# A nanobody against a Yersiniaceae transcriptional regulator

Our target is a transcriptional regulator from Yersiniaceae, or possibly one domain of it.

Target sequence: MEMQAVYEVTPCTLRKECLLPVSLGWVAPNKTELSFVLTQAGMSIQEFALLMDVDQNYAKSWLETDHKVPYALWSVLCVCAGYGQIWRWKS

Starting nanobody, numbered sequentially along the chain: QVQLVESGGGLVQSGDSLRLSCTASGRISSFLLVGWYRQAPGKRRELVADIFTTGSINYADSVKGRFTISRDNTKDTVYLQMNSLKPEDTAVYYCNAFSNRRVLDYWGKGTQVTVSS

Predicted structure:
Amino acid sequence: MEMQAVYEVTPCTLRKECLLPVSLGWVAPNKTELSFVLTQAGMSIQEFALLMDVDQNYAKSWLETDHKVPYALWSVLCVCAGYGQIWRWKS
Amino acid sequence: QVQLVESGGGLVQSGDSLRLSCTASGRISSFLLVGWYRQAPGKRRELVADIFTTGSINYADSVKGRFTISRDNTKDTVYLQMNSLKPEDTAVYYCNAFSNRRVLDYWGKGTQVTVSS
């Protein structure tokens, strides 16, 4: 059972640097990476914009142009997608 | 401090299979990403396969369809099943665990895989 599930998992294009705290060298996702994580979270960009109370056209620009999603919004999306909290305050 | 110990390497012939194991001294489920890299003589270390905590997997194009990564969180072990081995798969294979915490990467010491023609 377990082995078959592994054989059929979705390919990933997400760079691990997108999952870093800002202080440790975070890199903003490109539009392909953002789209992938939205799919993992089960949301469209419109639904995510609604969830975060962000202007719809501004949010669409992250997928349609080279505008970068802000870290705070990205970090919440990562929680929604199952990566958990990516930000850290000193410990 | 987390330690990663690889096993399962060796000398095999072209077309053979090998299964590599990497056992962590800590909880493997606490890492965002675990996987395998390899380094052949005179080449840079390259990603072979990794698996995110979400279950998403990456494979290098050169190994797709031949290699399979999996993990067993109850044994704190990640596996690499290598089928249809080719001489170009000859390398030292390293286990890697990535966290977004104090220490970003943990590396094993590596295990040699040699595929003769």

Every structure and every effect on binding here is a model's prediction, plausible perhaps, but never measured.

## The CDR2 and CDR3 loops

We begin with T53D/N100Y, and the calculation disfavors it. In the starting design, our template, the nanobody's T53 in CDR2 only grazes target G82. Its N100 in CDR3 hydrogen-bonds to the backbone of target L19 and rests against L20. Once these become an acid and a bulky aromatic, the model cannot place the nanobody reliably. Either mutation could be responsible.

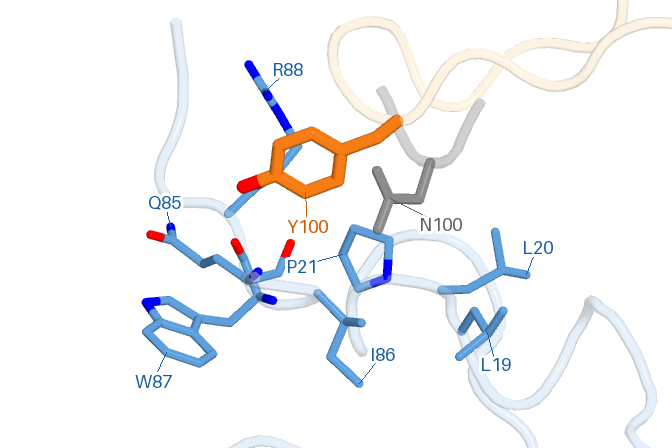
N100Y near target L19, L20 and W87, with the variant laid onto the template's pose; the old side chain is gray, the new one orange and the target's residues blue. In every panel, a dashed line is a polar contact in that particular model; only those that persist from model to model count as bonds in the text.

Next comes T54S/N58R, which is also disfavored. Both positions lie in CDR2. T54 hydrogen-bonds to target Q40 and sits against G82 and Y83, while N58 touches target C12 and bonds to its backbone. The design has no dependable binding mode, so we cannot see which contacts give way.

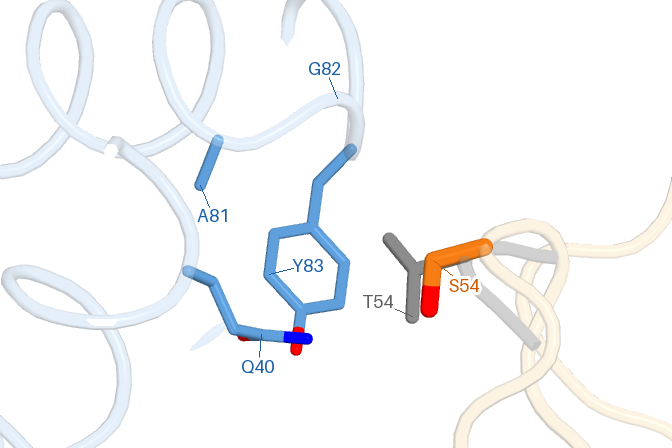
T54S beside target Q40, G82 and Y83, with the variant laid onto the template's pose.

What about T54S alone? The calculation disfavors that too, and again the docking is uncertain. Serine keeps threonine's hydroxyl and lacks only its methyl group, which may help seat the loop against target G82 and Y83 in this template. Since T54S is enough to cause trouble, the previous design tells us little about N58R.

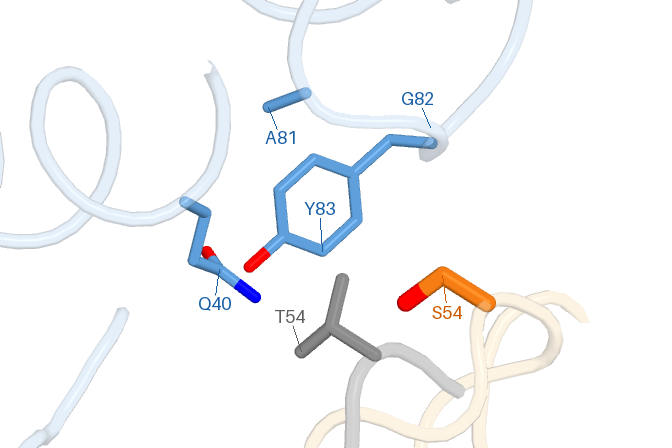
T54S among target Q40, A81, G82 and Y83.

With F98W, in CDR3, the calculation has no real preference. Tryptophan lies against target K16 and L20, just as phenylalanine does. The nanobody shifts, and its R101 gains a hydrogen bond to the backbone of target W87, but this brings no net predicted benefit. We keep the template.

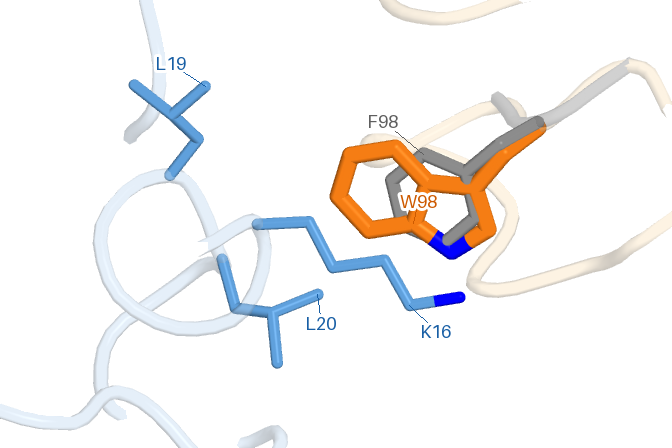
F98W by target K16, L19 and L20, with the old binder laid onto the new pose.

## The tip of CDR2

T53R is disfavored by the calculation. The threonine makes only glancing contact with target G82, yet with arginine there the model finds no convincing complex. So small a contact does not explain the result. Perhaps a long, charged side chain crowds the interface or changes the shape of the loop.

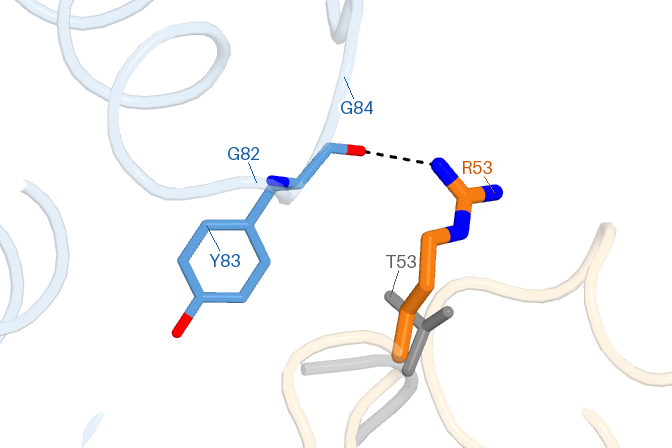
T53R next to target G82, Y83 and G84.

One position along, the calculation goes against T54V as well. Valine is nearly the shape of threonine, but it has no hydroxyl to offer target Q40, and the nanobody's placement becomes unreliable. Taken with serine, this suggests that the starting template depends on both the polar group and the branched shape.

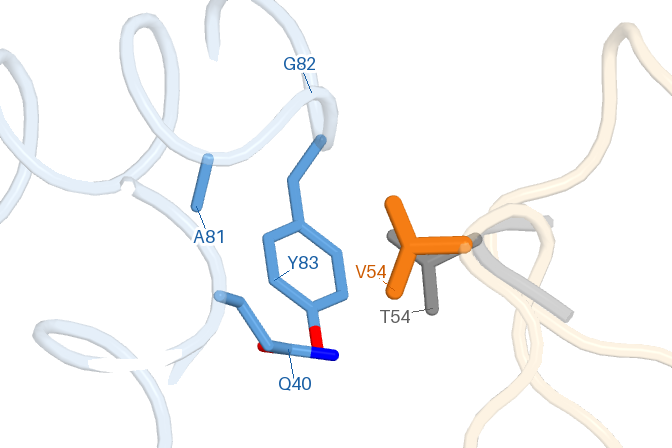
T54V facing target Q40, G82 and Y83.

A much larger side chain, T54W, is likewise disfavored. The threonine's contacts with target Q40, G82 and Y83 give way to a complex the model cannot settle. The likely reading is that an indole ring is too big for a place so close to the target's backbone.

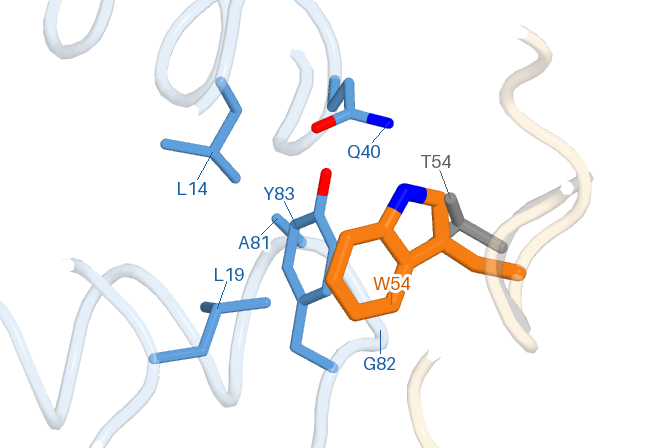
T54W near target L19, Q40, G82 and Y83, with the variant laid onto the template's pose.

## Around target C12 and K16

N58L/D105Y comes out disfavored. Leucine cannot make the hydrogen bond from the nanobody's N58 to the backbone of target C12. Tyrosine cannot replace the salt bridge from D105, in CDR3, to target K16. No trustworthy arrangement emerges, and we cannot divide the blame between the mutations.

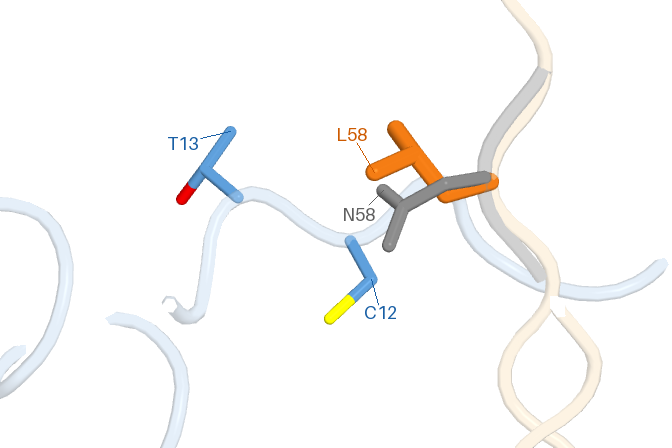
N58L beside target C12 and T13, with the variant laid onto the template's pose.

Now take F52Y/L104R, which the calculation favors. In CDR2, F52 nestles among target C12, L14, L19 and Y83. Tyrosine stays against C12, L19 and Y83, and adds hydrogen bonds to the target backbone at L14 and K16. In CDR3, L104 just brushes target L20 and L24, and the arginine has no lasting contact.

The nanobody also shifts. Its T54 loses the bond to target Q40, and its N100 no longer leans on target L20, while its R101 moves clear of the like-charged target R88. Tyrosine is the tempting explanation, because its hydroxyl can satisfy backbone groups at the edge of a hydrophobic patch, but neither mutation is tested alone. Both go forward into the new template.

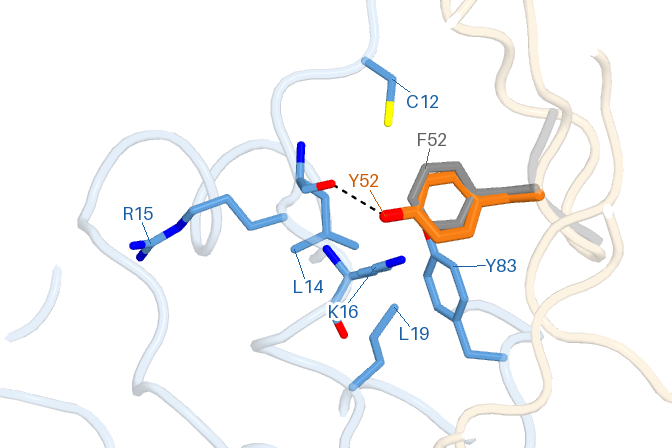
F52Y among target C12, L14, K16, L19 and Y83.

On that template, S56K/R104H is disfavored. The nanobody's S56, in CDR2, touches target C12 and hydrogen-bonds to Q40. Lysine instead bonds to the backbone of C12 and lies along target F36. Histidine at 104, like arginine, makes no persistent contact.

Nearby, the nanobody's Y52 and N58 both come away from target C12, picking up target L14 and T13 respectively, and T54 gains a bond to target Y83. The long lysine may be displacing its neighbors from C12, though we cannot exclude an effect of the histidine.

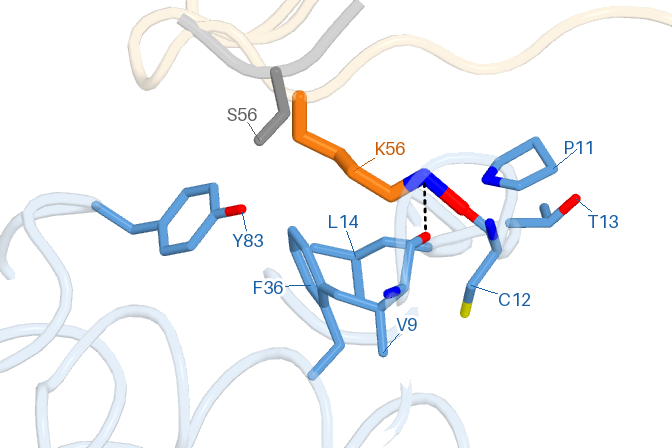
S56K near target C12, L14, F36 and Y83.

We return to N58R, this time alone, and it is favored by the calculation. In the current template the asparagine simply touches target C12, and so does the arginine. What changes is the overall seating: the nanobody's Y52 gains contact with target L14, and T54 recovers its hydrogen bond to target Q40. The benefit may therefore be indirect. A mutation we first met in a disfavored pair now joins the template.

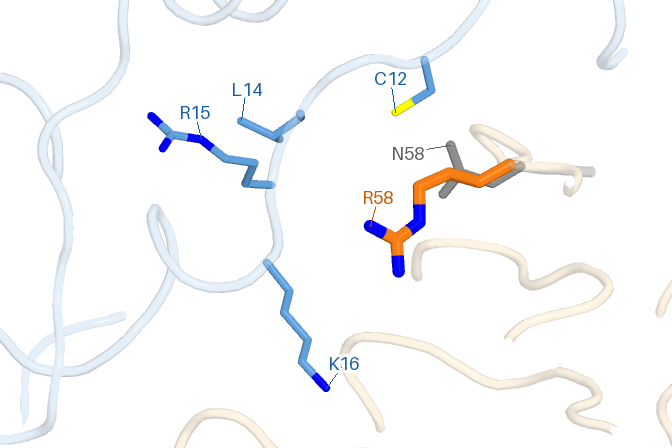
N58R alongside target C12, L14, R15 and K16.

## The neighbors of target K16 and Y83

When F98W goes onto this template, the calculation strongly disfavors it. Either ring contacts target K16 and L20, but with tryptophan the nanobody moves. Its Y52 loses target L14, and its T53 loses a contact it now has with target Y83. The starting design tolerates this mutation, so the extra bulk seems to become costly once CDR2 is seated differently.

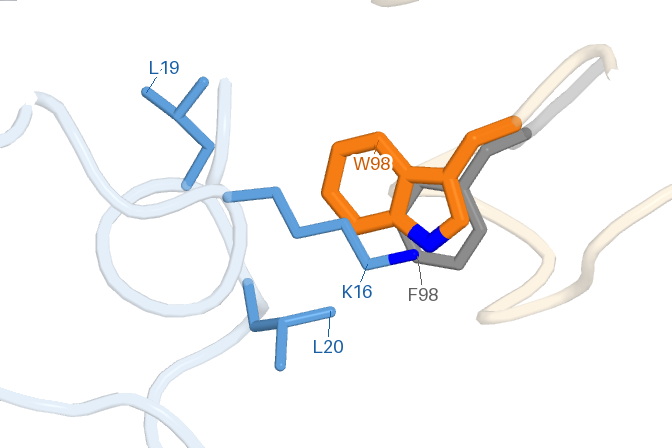
F98W against target K16, L19 and L20.

T54S, on the same template, is neither favored nor disfavored. Serine gives up the hydrogen bond to target Q40, stays against G82 and Y83, and bonds to Y83. The nanobody's S56 also bonds to target Y83, and its framework K64 reaches target P11. These new contacts may make up for the loss, and a better anchored loop may need the methyl less. With nothing gained overall, T54 stays.

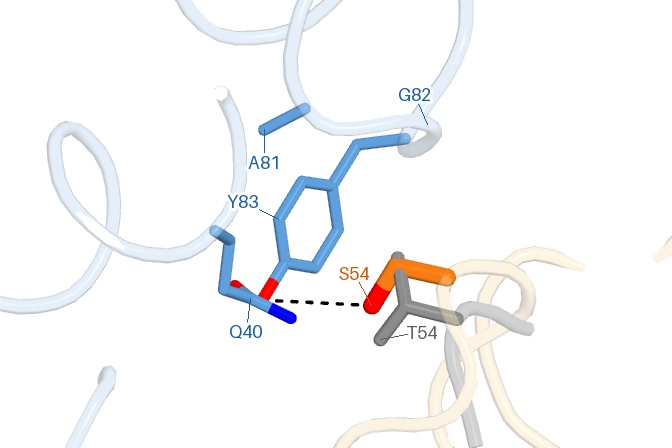
T54S next to target Q40, G82 and Y83.

In CDR1, the calculation disfavors L33W. Leucine and tryptophan both touch target K16, and with tryptophan that lysine finds new partners: a hydrogen bond with the nanobody's Y37, a salt bridge with D50 and contact with Y52.

But look at CDR3. F98 loses target K16, N100 loses its bond to the backbone of target L19, and V103 loses target L20. Apparently the added contacts around the lysine do not pay for loosening that loop.

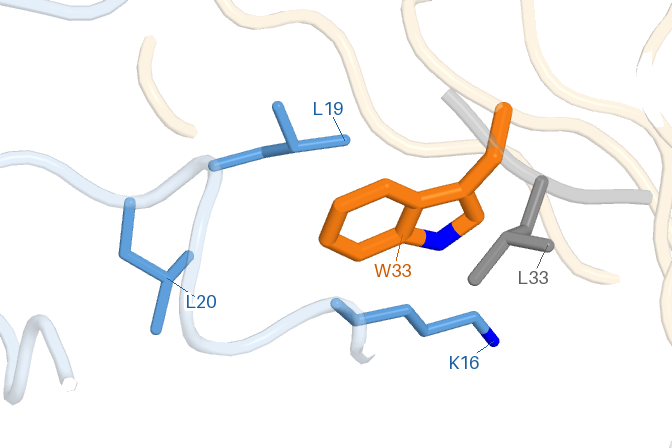
L33W near target K16, L19 and L20.

## Beside target F36 and Q40

S56A is favored by the calculation. Here the serine touches target C12 and F36 and hydrogen-bonds to Q40. Alanine keeps the contacts with C12 and F36 and drops the bond, with no other change in contacts to account for the gain. A plausible inference is that a small nonpolar group suits a spot between a cysteine and a phenylalanine, particularly when the nanobody's T54 can already partner Q40. We carry A56 forward.

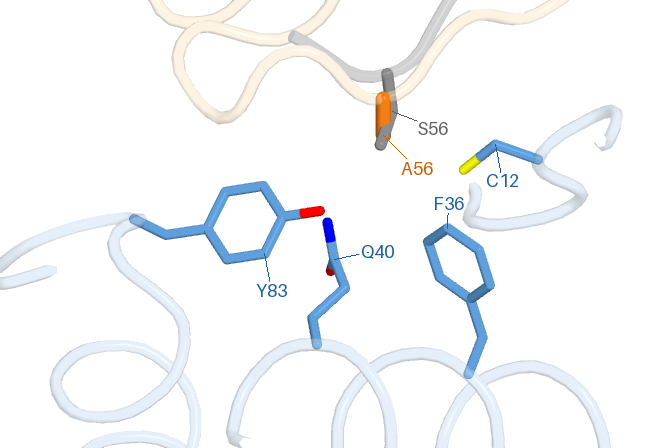
S56A among target C12, F36, Q40 and Y83.

With T54W on this template, the calculation is strongly unfavorable. The threonine now hydrogen-bonds to both target Q40 and Y83 and sits against G82 and Y83. With tryptophan, the model again fails to locate the nanobody with any assurance. The mutations made elsewhere do not seem to have opened room for a large ring.

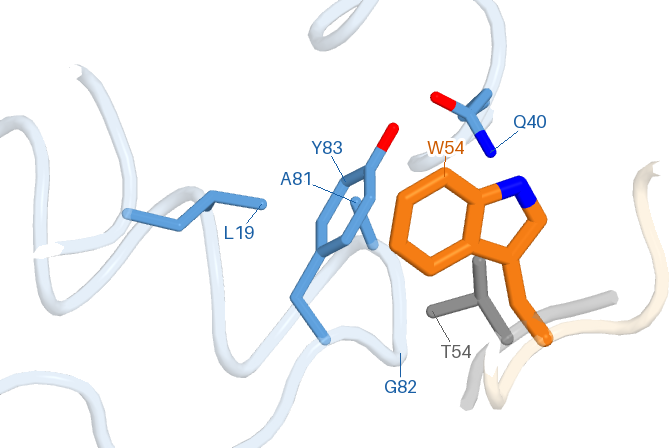
T54W near target L19, Q40, G82 and Y83.

## The interface as a whole

The best design carries F52Y/S56A/N58R/L104R. The calculation favors it by a wide margin over the start, although the predicted interface is only moderately confident.

Its sequence is: QVQLVESGGGLVQSGDSLRLSCTASGRISSFLLVGWYRQAPGKRRELVADIYTTGAIRYADSVKGRFTISRDNTKDTVYLQMNSLKPEDTAVYYCNAFSNRRVRDYWGKGTQVTVSS

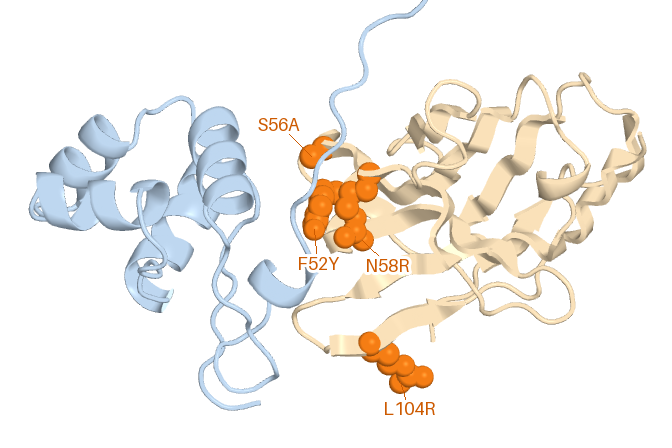
The whole final complex, with the target pale blue, the binder pale orange and the side chains that differ from the start shown as orange spheres.

So what does this target want from a binder? The predictions favor a CDR2 that lies closely along target C12 and L14 and reaches across to Y83. Tyrosine at nanobody position 52 offers a ring for those side chains and a hydroxyl for the backbone of L14 and K16, though its benefit is seen only together with L104R. Position 54 suits a small hydroxyl-bearing residue facing target Q40 and Y83, with threonine the safer choice. Position 56 prefers alanine against target C12 and F36. The nanobody's I57 pairs backbone to backbone with C12, and arginine is favored at 58, where in the final model it also bonds to the backbone of target L14.

Around target K16, L19 and L20, the favored designs keep the starting residues. The nanobody's L33 and F98 flank K16, D105 pairs with its charge, N100 bonds to the backbone of L19, and V103 covers L20 and L24. Its R101 makes backbone-mediated hydrogen bonds with target Q85 and R88.

The predictions argue against tryptophan at nanobody positions 33, 54 and 98, valine at 54 and arginine at 53. Aspartate at 53, lysine at 56, leucine at 58, histidine at 104 and tyrosine at 100 or 105 are suspect, but appear only in pairs. Above all, the predictions favor side chains that let CDR2 and CDR3 sit on the target together, and a mutation judged on one template deserves a fresh look on the next.